# Mutations in a nanobody against a bacterial GGDEF domain-containing protein

The target is a bacterial GGDEF domain-containing protein, possibly a single domain of it: MALSRFPAYLTLMRRGEDPQCAYTCDQEPVALPETLRPSQRDRLSGVATRQALLERLEAIGELAPAASLSFVVVRVEGVALVNRMCGPDQGDEMLKAVAGLITKYTRATDMVGRLSGASFGIILQGAGPTGAAAAAARLSHHLGQLYSEGTRVDARVTVASGRGINADVLPAAATGALDDCG

The starting nanobody, numbered sequentially like the target, is: QVQLQESGGGLVQAGGSLRLSCAASGRTFSTKTMGWFRKAPGKEREFVAAITLSGGRTYYADSVKGRFAFSRDNAKNTVYLQMNSLKPEDTAVYYCVANGLGNLITVDADVYDYWGQGTQVTVSS

Co-folded model of the target and the binder:
């Protein structure tokens, strides 16, 4: 189901592109600390905690309310089933692999965090709808070729785009779009 | 860091067999999915096979399924690709690969972080 792995939001390319960056940013990101403290890291995946991710969104909303901002949600389906069938270590391995791949295909200035047991959020600071859709599409492509225990990993990717003033609602909007991809 | 060294390539007649080996250095061998890709002149790198750490599950490209068998020997940090019923279209440089994504496999060559130098396999008609 190729369409179910790409968000319902359609983003048009604004302009310019870098082969290693699947999207073009129309503004420079807000300069925030690059290094997360240990308390801000998820123990399983090493990416940001949900709280750290939300605090970054709040800061962007305060410092750059007019700037372009996008939020990507990646939800890994079937983790609970894998935990029941194969043991909790296998679901954990799946989540670690997905987090590593997300980190590999996002910029250092992007922020990746774990939203829930099976979901990740990505802050694309300075990215409008076109750039964010390109980033989501590249992630969906690489994630869609992963296999765990003989079965293709089902990782669904959605995007919500807005501005810094919208930062507090973007995670919920992107999460709600997952249900529509279906 | 993982270093991968292939061996066992060579010239073989169509219908013949050849066994490739890939020795991996470093303690991370036991935590990585291993695979084989091949590159023929004028073609893109093609997925051949992968073997996962957990469960020992193997995956094969349709073009080699039933003819190739992938195995691993954890005591020697080595994986093997047994290639039977070889065809001229199997002629390629074969690369041993590993990824840092744990137990998952991928057919996407771009995701594999570690590549060997490659070993030539030539199947004459």
């Amino acid at each position: 189901m190729a369409l179910s792995r790409f968000p319902a939001y359609l983003t048009l390319m604004r302009r310019g592109e870098d082969p290693q960056c699947a999207y073009t940013c129309d503004q420079e990101p807000v300069a925030l600390p690059e290094t997360l403290r240990p308390s801000q890291r998820d123990r399983l995946s090493g990416v940001a905690t949900r709280q750290a991710l939300l605090e970054r969104l709040e800061a962007i909303g305060e410092l750059a309310p007019a700037a372009s901002l996008s939020f990507v949600v990646v939800r890994v389906e079937g983790v609970a089933l894998v935990n029941r069938m194969c043991g909790p270590d296998q679901g954990d391995e799946m989540l670690k692999a997905v987090a590593g791949l997300i980190t590999k295909y996002t910029r250092a200035t992007d922020m990746v965090g774990r939203l829930s047991g099976a979901s990740f959020g990505i802050i694309l600071q300075g990215a409008g709808p076109t750039g964010a859709a390109a980033a989501a599409a590249r992630l969906s492509h690489h994630l869609g070729q992963l296999y765990s225990e003989g079965t293709r990993v089902d990782a669904r990717v959605t995007v919500a785009s807005g501005r810094g003033i919208n930062a507090d609602v973007l995670p919920a909007a992107a999460t709600g779009a997952l249900d529509d991809c279906g | 860091q993982v270093q991968l060294q292939e061996s066992g390539g060579g010239l073989v007649q169509a219908g013949g067999s050849l066994r490739l080996s890939c020795a991996a250095s470093g303690r991370t061998f036991s935590t990585k999915t291993m695979g084989w890709f091949r590159k023929a002149p004028g073609k893109e790198r093609e997925f051949v096979a992968a073997i996962t750490l957990s469960g020992g599950r193997t995956y094969y490209a349709d073009s080699v399924k039933g003819r190739f068998a992938f195995s691993r020997d954890n005591a020697k940090n080595t994986v093997y690709l047994q290639m039977n019923s070889l065809k001229p279209e199997d002629t390629a440089v074969y690369y041993c690969v590993a990824n840092g994504l744990g137990n998952l496999i991928t057919v996407d060559a771009d995701v594999y972080d570690y590549w060997g130098q490659g070993t030539q396999v030539t199947v004459s008609s």

Every structure and outcome here comes from computation, not from laboratory measurement.

1. Binder Asp113, in the CDR3 loop, forms a salt bridge with target Lys104. What happens if we mutate aspartate 113 to tryptophan? The variant ranks lower than the starting design, which remains the incumbent. It has no reliable pose, but a bulky, neutral ring cannot supply the charge pairing, which probably explains the loss.

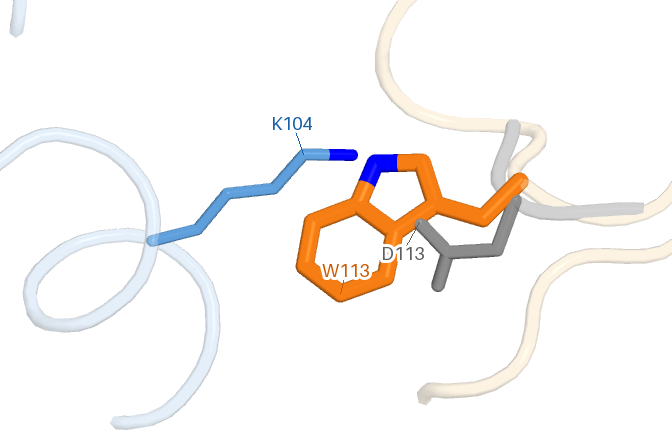
Aspartate 113 to tryptophan, overlaid on the incumbent's pose near target Lys104, with the old side chain gray, the new one orange and target residues blue. Each close-up shows one of several predicted models, with close polar atoms joined by dashes; some don't hold up in repeat predictions, and the text doesn't count them.

2. Binder Leu101, also in CDR3, rests against Ala97, Gly100 and Leu101 of a target helix. How does leucine 101 to tyrosine fare? It is predicted to weaken binding. No dependable placement emerges; perhaps the longer aromatic side chain fits poorly so close to the helix.

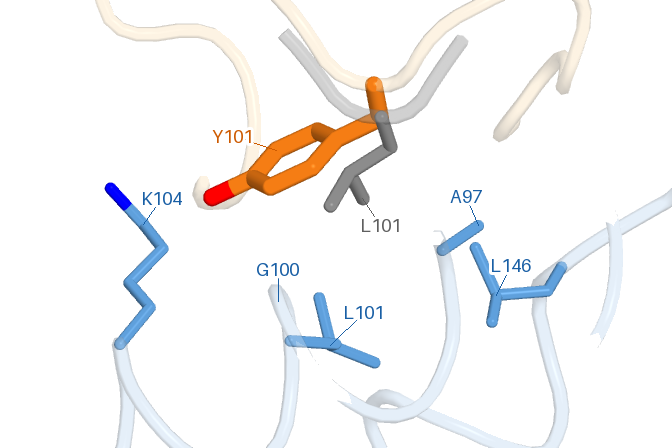
Leucine 101 to tyrosine, beside target Ala97, Gly100 and Leu101.

3. In CDR3, Leu104 touches target Glu93, Ala97, Tyr147 and Ser148, while Val107 meets target Gln145. What if we combine leucine 104 to histidine with valine 107 to alanine? The pair ranks below the incumbent, and its pose is uncertain. Both mutations reduce hydrophobic surface, a plausible cost, but we cannot separate their effects.

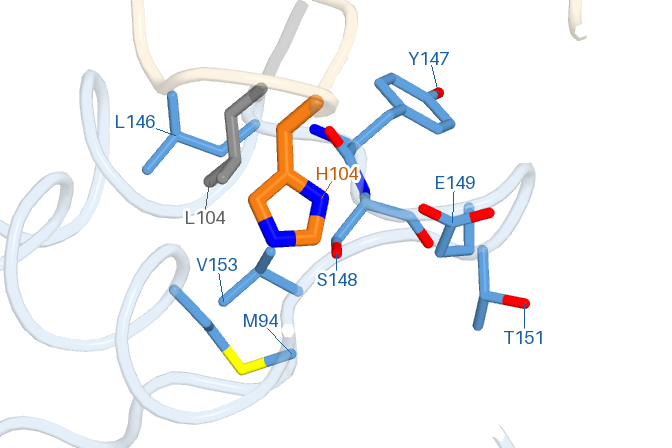
Leucine 104 to histidine, overlaid on the incumbent's pose near target Met94, Leu146, Tyr147 and Ser148.

4. Return to the salt bridge with target Lys104. What does aspartate 113 to asparagine do, keeping the shape without the charge? The mutation is predicted to be damaging, and the binder cannot be placed with confidence. With both a large and a like-sized neutral replacement losing, the negative charge seems to be what matters.

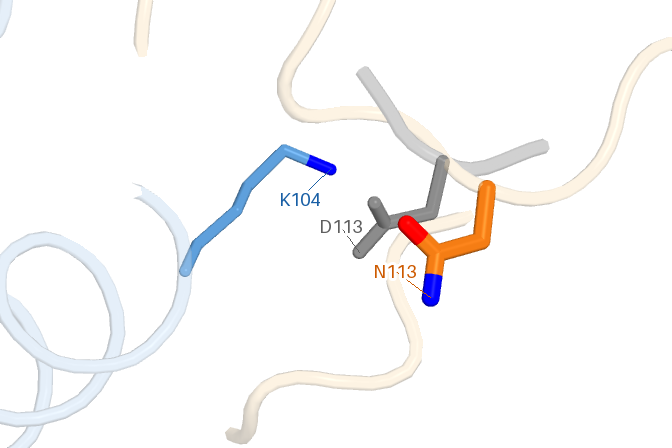
Aspartate 113 to asparagine, beside target Lys104.

5. Binder Leu101 and Leu104 both lean on the target helix around Ala97. What follows from leucine 101 to histidine together with leucine 104 to lysine? This variant ranks lower. Its contacts are too uncertain to read. Polar groups may be costly to bury here, though neither mutation can be blamed alone.

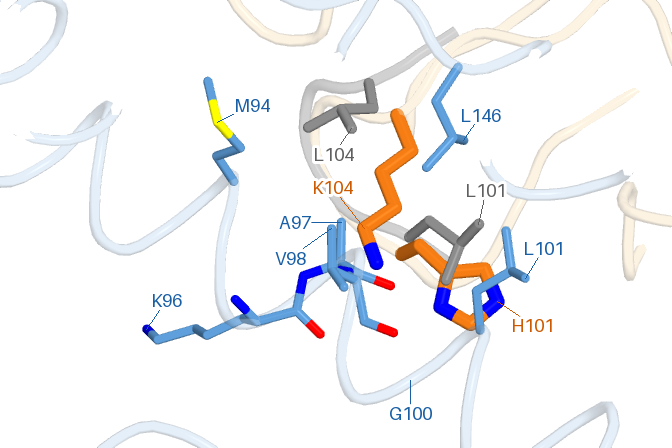
Leucine 101 to histidine and leucine 104 to lysine, overlaid on the incumbent's pose near target Met94, Ala97 and Leu101.

6. Suppose a smaller residue faces target Ala97, Gly100 and Leu101. Where does leucine 101 to threonine leave us? Weaker binding is predicted, with no trustworthy pose. Threonine is shorter than leucine and tyrosine longer, and both are more polar, suggesting a preference for a medium-sized nonpolar side chain.

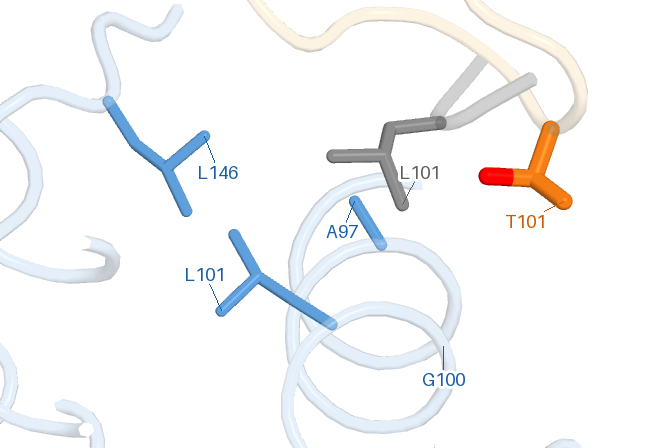
Leucine 101 to threonine, overlaid on the incumbent's pose near target Ala97, Gly100 and Leu101.

7. Arg57 in CDR2 lies against target Glu149, and the backbone of Val111 in CDR3 hydrogen-bonds to target Lys104. What about arginine 57 to serine with valine 111 to aspartate? The pair ranks higher and becomes the incumbent. Ser57 only grazes Glu149, while Asp111 hydrogen-bonds to target Tyr105 and His142. Binder Tyr59 gains a hydrogen bond to the Glu149 backbone and binder Asp108 one to target His141, while binder Thr106 loses its bond to the target Gln145 backbone. The new carboxylate plausibly suits its polar neighbours, but the credit belongs to the pair.

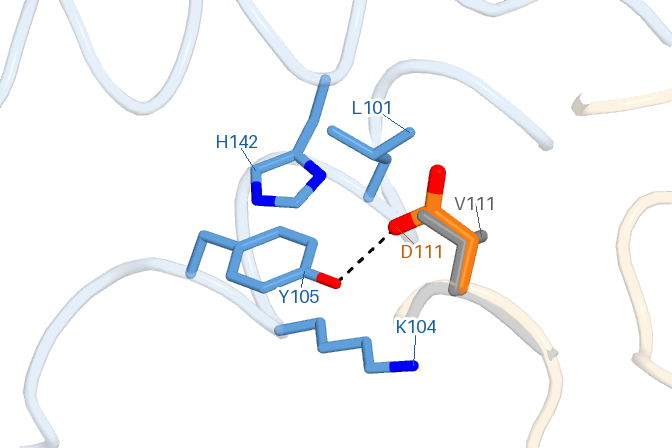
Valine 111 to aspartate, among target Leu101, Lys104, Tyr105 and His142.

8. Gly102 in CDR3 has no lasting contact with the target. What do you expect from glycine 102 to histidine? It is predicted to strengthen binding greatly and is carried forward. His102 nestles against target Ala97, Leu101 and Leu146, probably filling space that glycine leaves empty. Binder Leu101 gains packing with target Gly100 and Lys104, and binder Ser57 hydrogen-bonds to target Glu149. The gain comes despite lost hydrogen bonds from binder Tyr59 to the target backbone and from binder Asp108 to target His141.

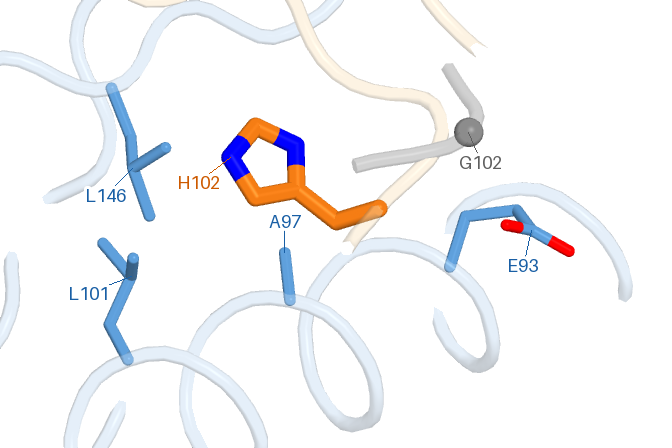
Glycine 102 to histidine, with target Glu93, Ala97, Leu101 and Leu146.

9. Binder Val107 now shares a backbone hydrogen bond with target Gln145 and touches both that residue and target Tyr147. How does valine 107 to glycine compare? It ranks far below the incumbent and yields no credible pose. Removing the side chain likely sacrifices packing and loosens the paired backbone.

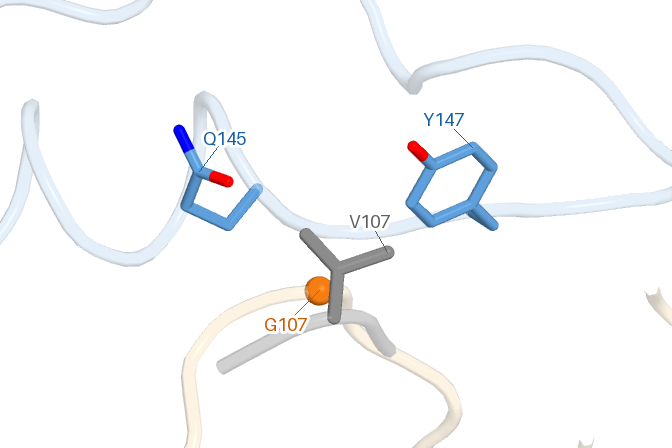
Valine 107 to glycine, beside target Gln145 and Tyr147.

10. And valine 107 to threonine, which offers target Gln145 and Tyr147 nearly the same branched shape? This is predicted to be very damaging, again leaving the pose unresolved. Threonine swaps a methyl for a hydroxyl, so shape alone appears insufficient without nonpolar character.

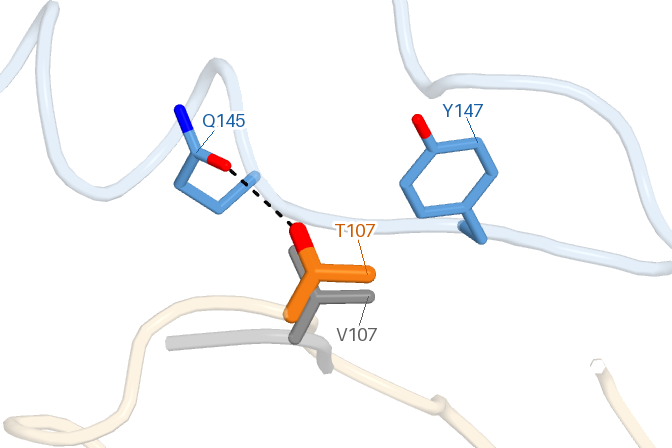
Valine 107 to threonine, beside target Gln145 and Tyr147.

11. Binder Ser57 hydrogen-bonds to target Glu149, while Thr106 in CDR3 just brushes target Gln145 and Leu146. What comes of serine 57 to asparagine plus threonine 106 to glutamine? Predicted binding weakens sharply, and no convincing arrangement appears. Either larger side chain might crowd the target's 146–150 loop, but this trial cannot tell us which, if either, does.

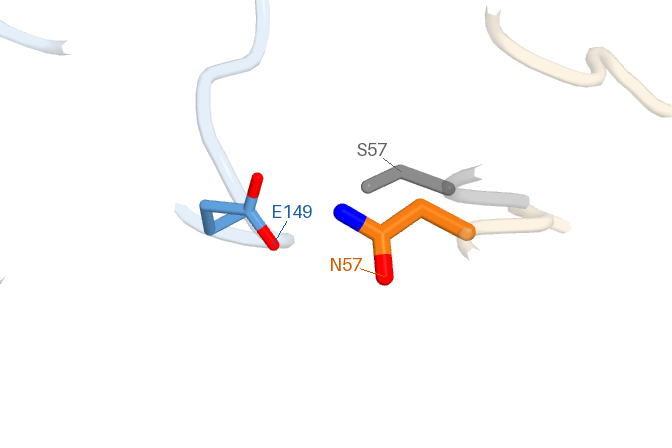
Serine 57 to asparagine, overlaid on the incumbent's pose near target Glu149.

12. Asp110 in CDR3 hydrogen-bonds through its backbone to target Lys104 and Tyr105, and rests on target His142. Does aspartate 110 to glutamate change anything? It is predicted to be tolerated, ranking about level, so the incumbent stays. Glu110 keeps those contacts and adds a hydrogen bond to His142. An extra bond need not bring a gain, perhaps because a longer side chain costs more to hold still.

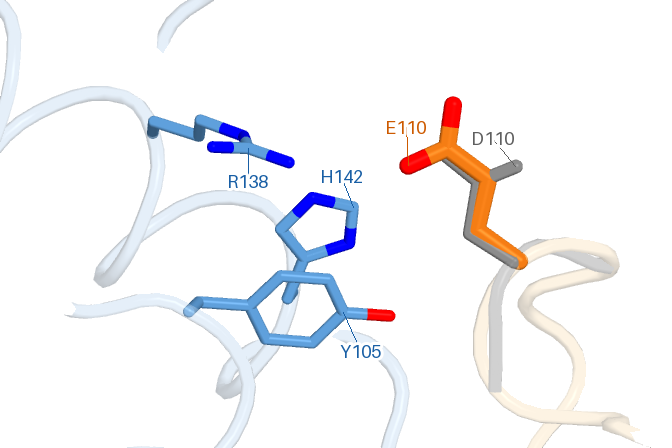
Aspartate 110 to glutamate, with target Tyr105, Arg138 and His142.

13. Over in CDR1, Thr31 makes no persistent contact with the target. What is the effect of threonine 31 to isoleucine? The variant ranks higher and takes over as incumbent. Ile31 makes no persistent contact either, so the contacts do not explain this result.

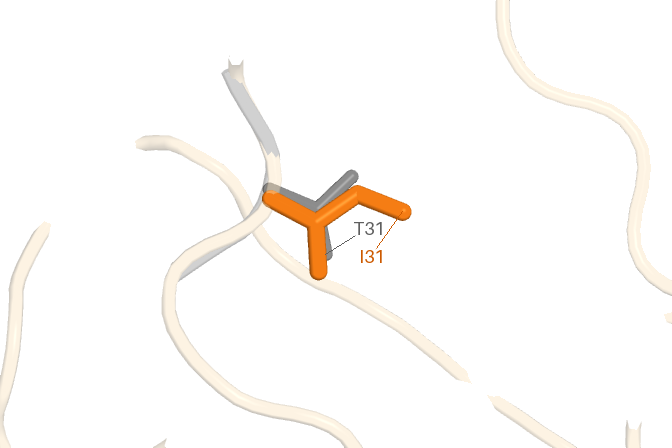
Threonine 31 to isoleucine, with no target residue near enough to draw.

14. With Ile31 in place, binder Asp110 still meets target Lys104, Tyr105 and His142. How does aspartate 110 to glutamate fare in this background? The ranking is essentially unchanged, and aspartate stays. Glu110 preserves the backbone bonds and the packing, this time without a hydrogen bond to His142. Either acidic side chain seems to serve.

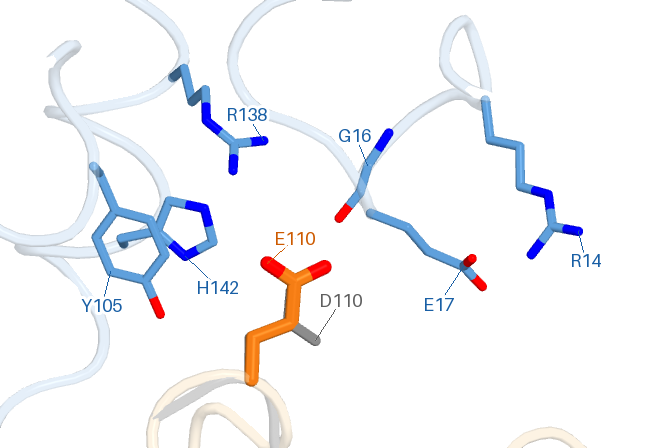
Aspartate 110 to glutamate, with target residues including Arg14, Tyr105, Arg138 and His142.

15. Binder His102 covers target Ala97, Leu101 and Leu146. What would histidine 102 to isoleucine do? It ranks about even with the incumbent, which keeps histidine. Ile102 reaches target Ala97 and Leu101 but not Leu146. Binder Leu101 also loses touch with target Leu101, and binder Leu104 with target Glu93. Occupying this hydrophobic patch may matter more than histidine's particular chemistry.

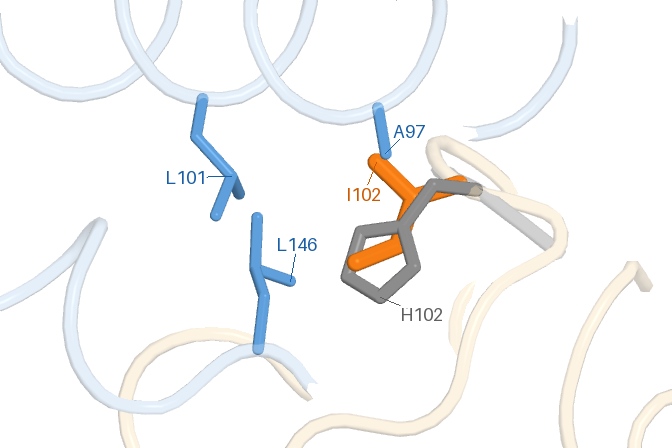
Histidine 102 to isoleucine, against target Ala97, Leu101 and Leu146.

16. Consider again binder Asp110, with its backbone bonds to target Lys104 and Tyr105 and its contact with target His142. What about aspartate 110 to isoleucine? The mutation is predicted to weaken binding and is dropped. Ile110 keeps the Lys104 bond, merely touches Tyr105 and leaves His142. Binder Ile105 also loses packing with target Tyr147, and binder Asp111 with target Leu101. A branched, uncharged residue may shift the loop in a way that glutamate does not.

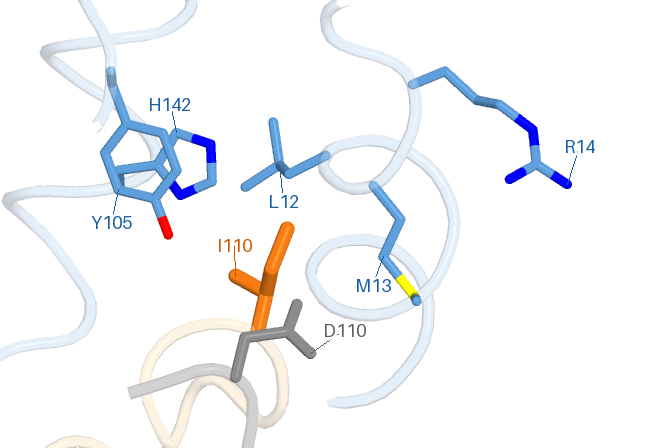
Aspartate 110 to isoleucine, with target residues including Arg14, Tyr105 and His142.

The best design carries threonine 31 to isoleucine, arginine 57 to serine, glycine 102 to histidine and valine 111 to aspartate. It ranks far higher than the start, and its interface is predicted with confidence.

Its sequence is: QVQLQESGGGLVQAGGSLRLSCAASGRTFSIKTMGWFRKAPGKEREFVAAITLSGGSTYYADSVKGRFAFSRDNAKNTVYLQMNSLKPEDTAVYYCVANGLHNLITVDADDYDYWGQGTQVTVSS

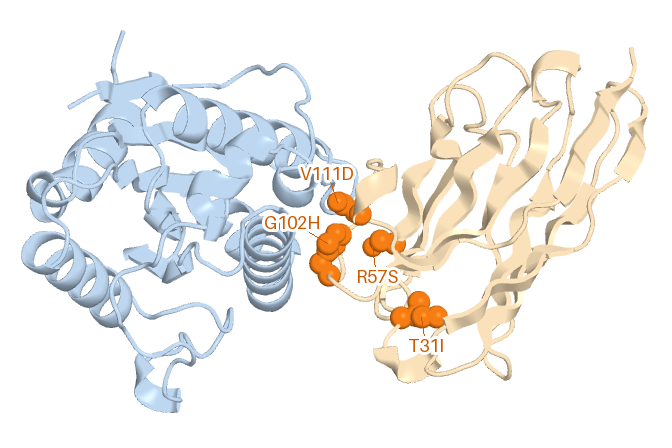
The final complex, with the target pale blue, the binder pale orange and the side chains that differ from the start as orange spheres.

So what does this target want from a binder? The predictions favor an interface carried mainly by CDR3. Leucines at binder positions 101 and 104, with histidine or isoleucine at 102, cover the target surface around Ala97, Leu101 and Leu146. Binder Ile105 and Val107 pair their backbones with target Tyr147 and Gln145, respectively, and nonpolar valine is strongly preferred at 107.

Beside that core, the favored designs are acidic. Binder Asp113 pairs with target Lys104, binder Asp108 and Asp111 hydrogen-bond to target His142 and Tyr105, respectively, and position 110 accepts aspartate or glutamate. From CDR2, Tyr59 rests on target Tyr147 and Gly150, and a small serine at 57 bonds to target Glu149, although Ser57 and Asp111 are supported only as a pair. Isoleucine is favored at binder position 31 for no evident reason.

On the binder, the predictions argue against neutralizing 113, putting tyrosine or threonine at 101, leaving glycine at 102, using glycine or threonine at 107, or placing isoleucine at 110. Polar residues at 104 and larger amides at 57 and 106 also look risky, though that evidence comes only from combined mutations.